Designing a minibinder against GreA

GreA is a bacterial transcription elongation factor. The site on it comprised a patch of largely nonpolar side chains, bordered by charged residues and by loops rich in serine and proline.

Target sequence: MSNESNESNEIEQKKKKIKAELDKLKYEFKIELPKVIAEARAYGDLKENAEYHAARERQSFVQARIGQLGQQLAQLNDIDLSSLPADRVGYGSTVTVISRDTDDRVEFTFVSSNEVNPSEGKISLSSPVGLALQNKTVGDEVQVVIPTGKRTYYLEKLVTLHGNELEKKAE

Starting minibinder, 81 residues: MEVVLRIPLPVKTREQAEIMAYPPPADLVALIERHKGEVPDFDLDPARILASPPGPEGYDAYLYRDDDGDFYLVVVRREDQ

This is the structural model for those sequences.
């Protein structure tokens, strides 16, 4: 099976999780909360005020959460693996670079800003190194400008979101 | 000043750490929001700051190396006047 079907499966798993949470929240919003509000009104006393307010606050939160998850799902539906570069650095690429100054190697993965997690080596294409490496491939050298100076890196290994693995050992 | 973020970097050298130490300010905002309500138990020693990447408005960011030689991205909130 191709690497594209493995990555499509992972995106579909994320979509399934979001859809499941959306289904729960929509049921709460359309069915459960209106019942709670209606029951609160049926009592017509101090209890109604507190329960009514709590239900309305929950309703507002659930509505906002539904909007947020819907936006995340729309973003996942816009991912088209056929439009992403299969042999160059882009979204979802994992790279290994070598510093030409120190021969140190480092591996990291390019993700969107809402997925950034430096402790897992996940950084964005908007970072200085991301801007320098975007659309590059193995064997390329890039200069990254940071406040402490310019650094030169050699792109030794690239694993694209498609699962293609490219490598060109430094000489 | 108040430390709001302390993220360990999975690296062994300063050169490796510097690749991860310069997220754009928007990425730092996302990280701060994701870790909102988590207060690091951490005394920042200014002598151990290695670099100061750009921070979002109202915040300073630091590349930091602790006593054990481990690298961190540290973010602090400036006190308002």

All structures and effects on binding described here were computed by a structure prediction model, not measured in a laboratory. Each candidate was made by swapping binder residues in the working design, meaning the best one up to that point.

1. P10→F changed a loop residue lying against target S119, and D67→E one with no lasting target contact. As a result, predicted affinity increased, and both swaps entered the working design. F10 still met target S119, which gained a hydrogen bond to the backbone of binder P8. Removing the rigid proline may have let the loop settle, although neither swap was tested alone.

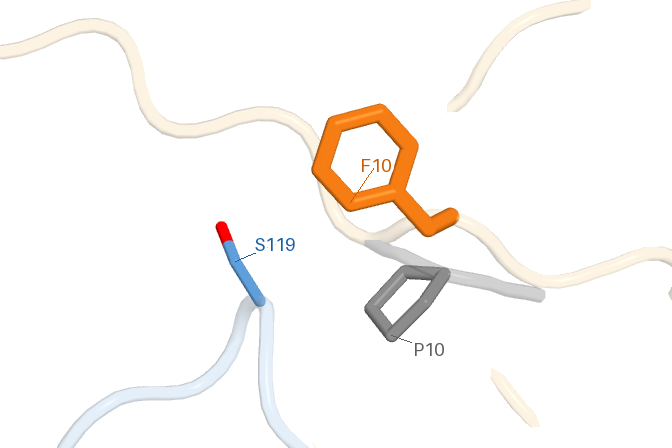
P10→F by target S119, with the old binder overlaid on the new pose, the old side chain gray, the new orange and the target blue. Only one of the repeated predictions is pictured each time, with dashes for its possible hydrogen bonds; a bond that most other predictions lack is treated as absent in the text.

2. D27→G removed a helix 2 side chain that hydrogen-bonded to target S113 and S124 and touched target V116. Predicted binding went down sharply. Glycine only grazed target S113, so the lost hydrogen bonds and packing were the likely cost, perhaps along with a looser helix.

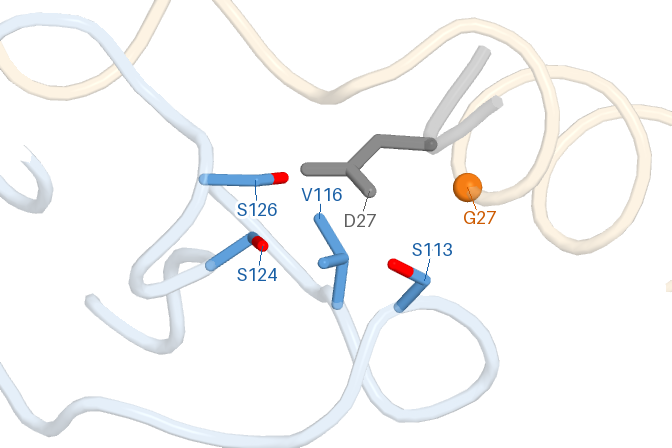
D27→G with target S113, V116, S124 and S126.

3. A51→S, in a loop, and L73→Y, in strand 3, replaced residues that just brushed target T148 and P118, respectively. Modelled binding afterwards was far weaker. S51 kept its faint contact, while Y73 made no lasting one. These small interface changes did not explain the drop.

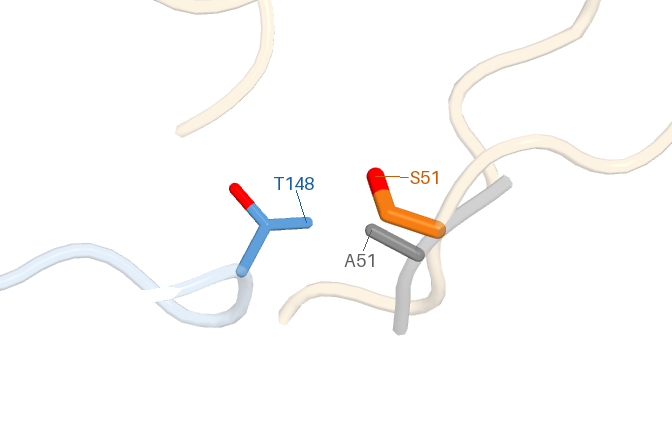
A51→S beside target T148.

4. D27→A shortened the helix 2 aspartate that bonded to target S113 and S124. The swap was expected to weaken binding. Alanine still rested against target S113 and V116 but lacked the hydrogen bonds. The loss was milder than with glycine, suggesting that both packing and the carboxylate's bonds to the serine hydroxyls mattered.

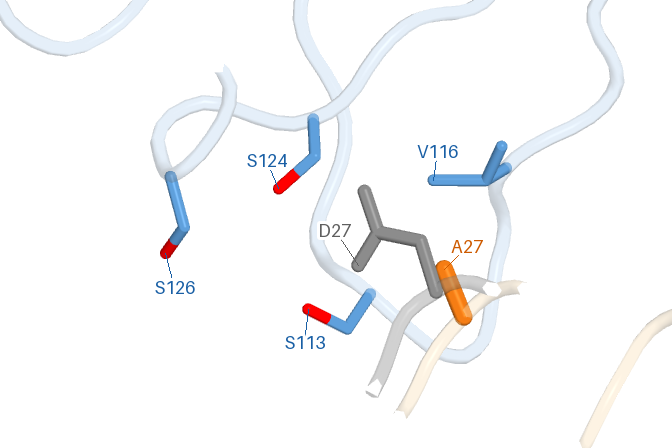
D27→A with target S113, V116, S124 and S126.

5. I7→V trimmed a strand 1 residue that skimmed target P118 and S119, and K36→R changed a loop residue with no regular target partner. Computed affinity decreased as a result. V7 lay against target P118. R36 reached outside the main site to form a salt bridge with target E28, but also pressed against target R58, whose like charge may have offset that gain. The valine could also have contributed.

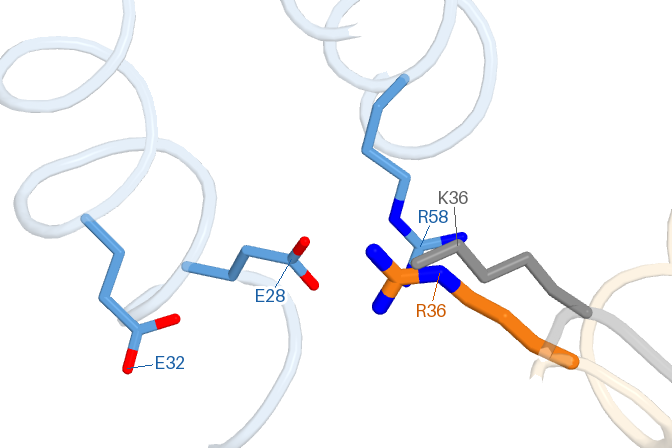
K36→R with target E28, E32 and R58.

6. P8→M replaced the strand 1 proline whose backbone bonded to target S119, and L50→R a loop residue grazing target T148. Predicted binding fell steeply, and the binder could no longer be placed reliably. Losing the proline's backbone restraint or adding a charge might have been responsible, but there were no trustworthy contacts to decide.

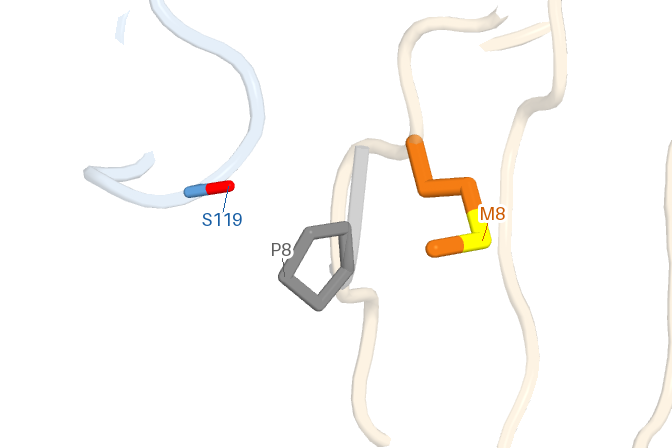
P8→M by target S119, with the candidate overlaid on the earlier pose.

7. R34→S removed a helix 2 arginine that hydrogen-bonded to the backbone of target V116, while L73→I altered a strand 3 residue lightly touching target P118. Binding after these swaps was predicted to be much weaker. I73 sat more firmly against target P118, but S34 lost steady contact. Serine was probably too short to reach the backbone, though its effect was not isolated.

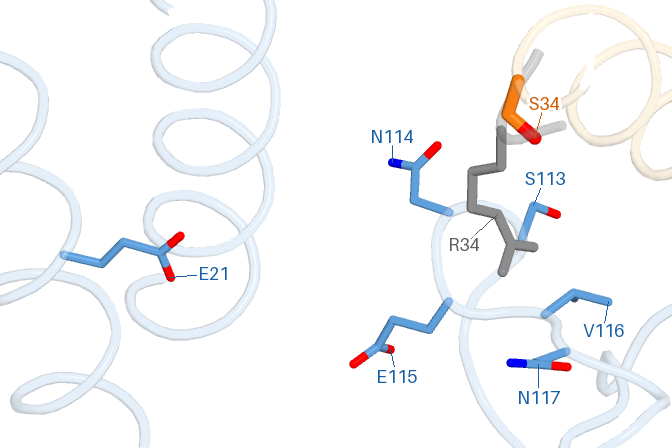
R34→S with target E21 and S113 through N117.

8. E18→N and M20→Y both changed helix 1. E18 had formed a salt bridge with target R151, hydrogen-bonded to target T148 and touched target I146; M20 had met target F108 and G121. The pair was expected to weaken binding greatly, and no dependable arrangement of the complex emerged. Neutral asparagine could not keep a salt bridge, and tyrosine may have been too bulky.

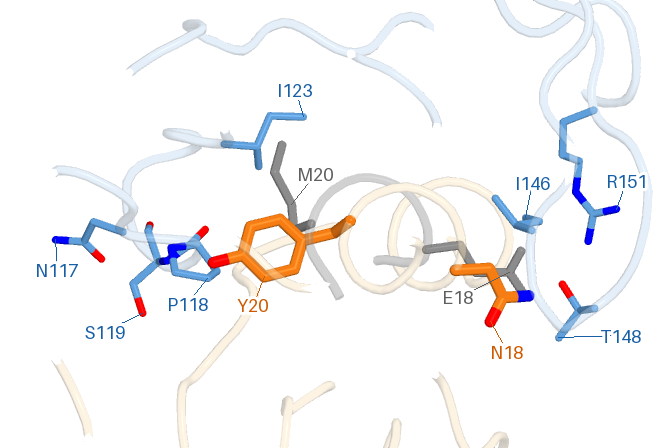
E18→N and M20→Y overlaid on the earlier pose, with target residues including P118, I123, I146, T148 and R151.

9. M20→L alone changed the helix 1 methionine lying against target F108 and G121. As a result, modelled affinity increased, and the swap joined the working design. Leucine kept only the contact with target G121, so the contacts did not explain the gain. Its lower flexibility and good fit to a helix may have helped.

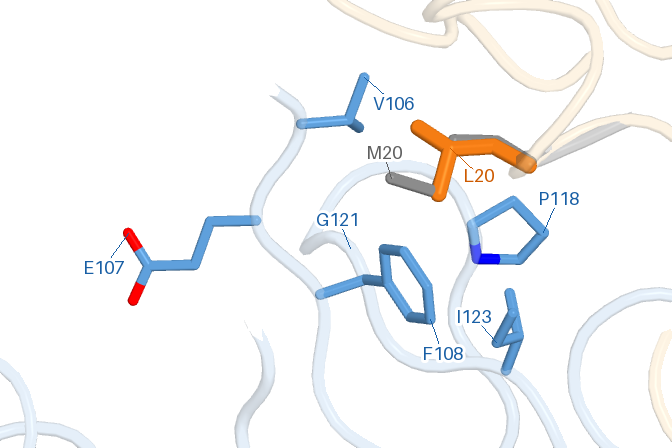
M20→L with target V106, F108, P118, G121 and I123.

10. I7→V shortened the strand 1 residue resting on target P118, and P23→Q replaced a loop proline that only brushed that same residue. Predicted binding went down. Q23 met target I123 and bonded to the backbone of target S124, but V7 merely grazed target S119, and binder L20 and L31 lost their contacts with target G121 and V116, respectively. The new bond apparently did not repay the lost packing.

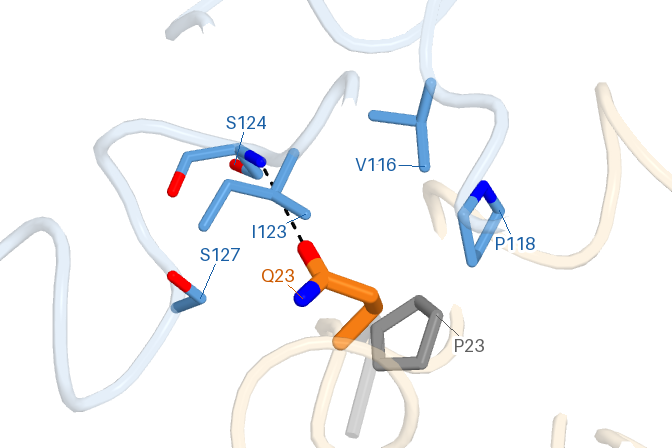
P23→Q with target P118, I123 and S124, the old binder overlaid on the new pose.

11. Q16→A shortened a helix 1 residue touching target V106, and D43→E lengthened a loop residue without lasting target contact. Computed binding afterwards was stronger, and the working design took both swaps. A16 still met target V106, and E43 remained unengaged. A small, helix-favoring side chain may have suited the nonpolar valine, but the unchanged contacts singled out neither swap.

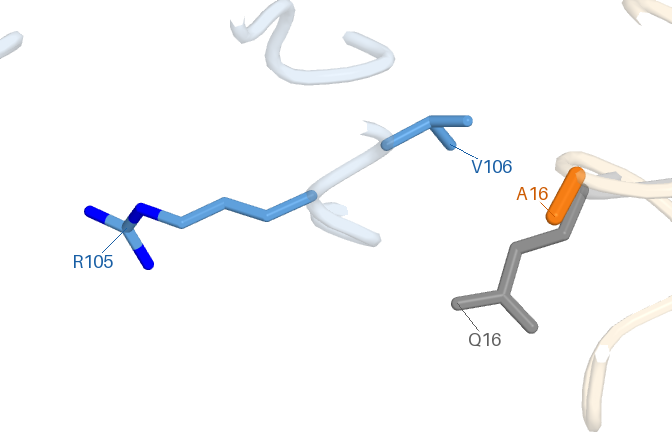
Q16→A with target R105 and V106.

12. F10→P restored the proline beside target S119, and Y22→G removed a loop aromatic nestled against target P128, I146 and P147. The swaps were expected to weaken binding severely. G22 only skimmed target S127 and P128. P10 still touched target S119, but the neighboring backbone bond from binder P8 disappeared. Both that loss and the uncovered nonpolar surface plausibly contributed.

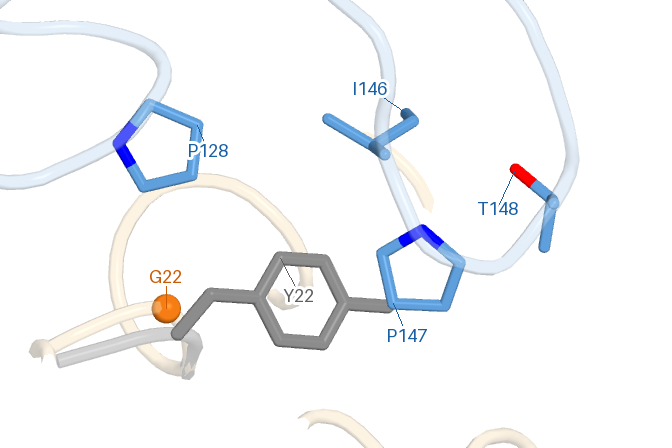
Y22→G with target P128, I146, P147 and T148.

13. R14→F and I19→M altered helix 1, where R14 had grazed target T148 and I19 had sat among target V106, F108, V129 and Y153. Predicted affinity decreased greatly as a result, leaving the binder's placement uncertain. This hydrophobic cluster may have preferred compact, branched isoleucine to flexible methionine, although the phenylalanine could not be ruled out as the cause.

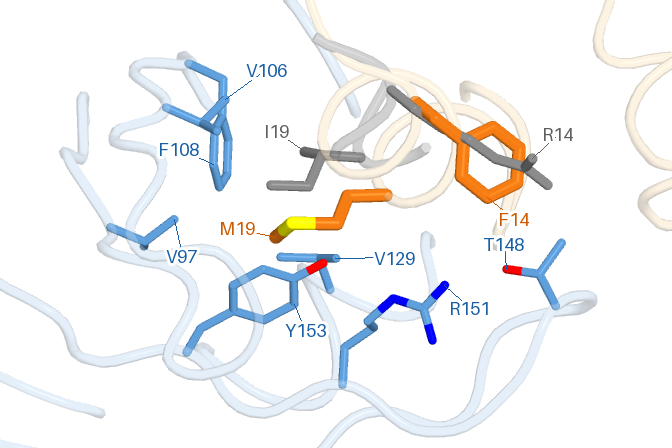
R14→F and I19→M overlaid on the earlier pose, with target V106, F108, V129, T148 and Y153.

14. I7→L moved the branch point of the strand 1 side chain resting on target P118. Modelled binding went down. Leucine touched both target P118 and S119, while binder E18 lost its packing against target T148. The different shape may have shifted the binder or suited the strand less well.

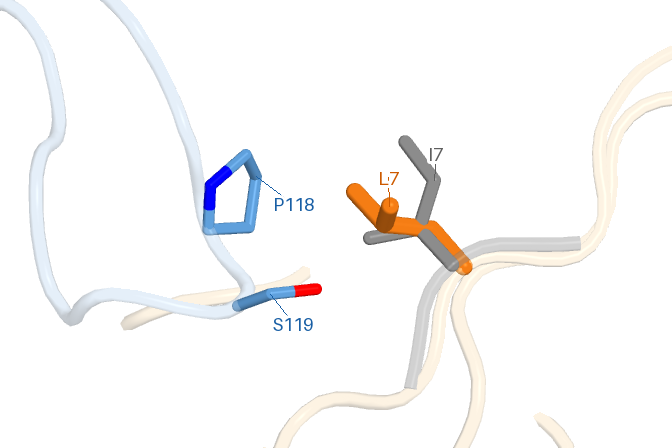
I7→L with target P118 and S119.

15. F10→P changed the loop residue against target S119, and P24→S a loop proline lying on target S126 and S127. Binding after the pair was predicted to be far weaker. S24 hydrogen-bonded to target S126, and P10 kept its contact, but the bonds from binder P8 to target S119 and binder E15 to target Y153 were lost. The P8 bond had vanished in candidate 12 too, suggesting that proline at position 10 disfavored it.

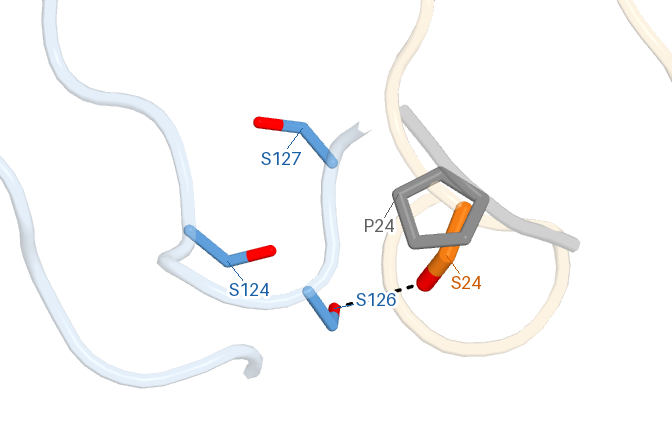
P24→S with target S124, S126 and S127.

16. L20→T replaced the helix 1 leucine against target G121, and R34→Y the helix 2 arginine bonded to the backbone of target N114 and V116. The swaps were expected to weaken binding drastically, and the model found no reliable placement. Threonine may have unsettled the helix, and tyrosine probably could not reproduce arginine's hydrogen bonds.

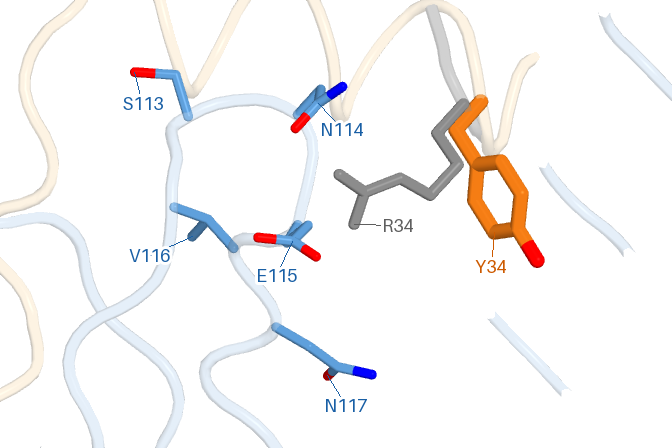
R34→Y overlaid on the earlier pose, with target S113 through N117.

The best design overall was candidate 11, carrying P10→F, Q16→A, M20→L, D43→E and D67→E. It was predicted to bind far better than the starting design, with a confidently modelled interface.

Final sequence: MEVVLRIPLFVKTREAAEILAYPPPADLVALIERHKGEVPDFELDPARILASPPGPEGYDAYLYRDEDGDFYLVVVRREDQ

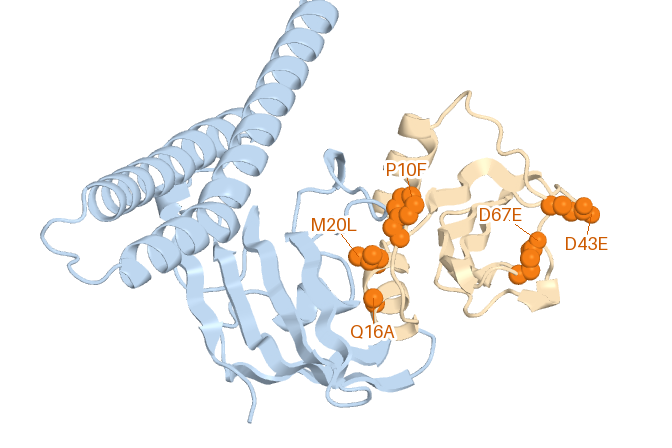
The final complex, with the target pale blue, the binder pale orange and side chains differing from the start as orange spheres.

The predictions favored a nonpolar center, with binder I19 among target V106, F108, V129 and Y153, and the ring of binder Y22 across target P128, I146 and P147. Around it they favored acidic binder E15 and E18 by target R151, binder D27 bonding to target S113 and S124, and the long hydrogen-bond donor R34 reaching the target backbone. Elsewhere on the binder, they preferred isoleucine at 7, phenylalanine at 10, alanine at 16, leucine at 20 and prolines at 8 and 24. Only the preferences at 7, 20 and 27 rested on single swaps; the rest were inferred from paired swaps or contacts. The changes to avoid, by these predictions, were stripping side chains from the anchoring positions, returning proline to 10, and trading established packing for a lone new hydrogen bond.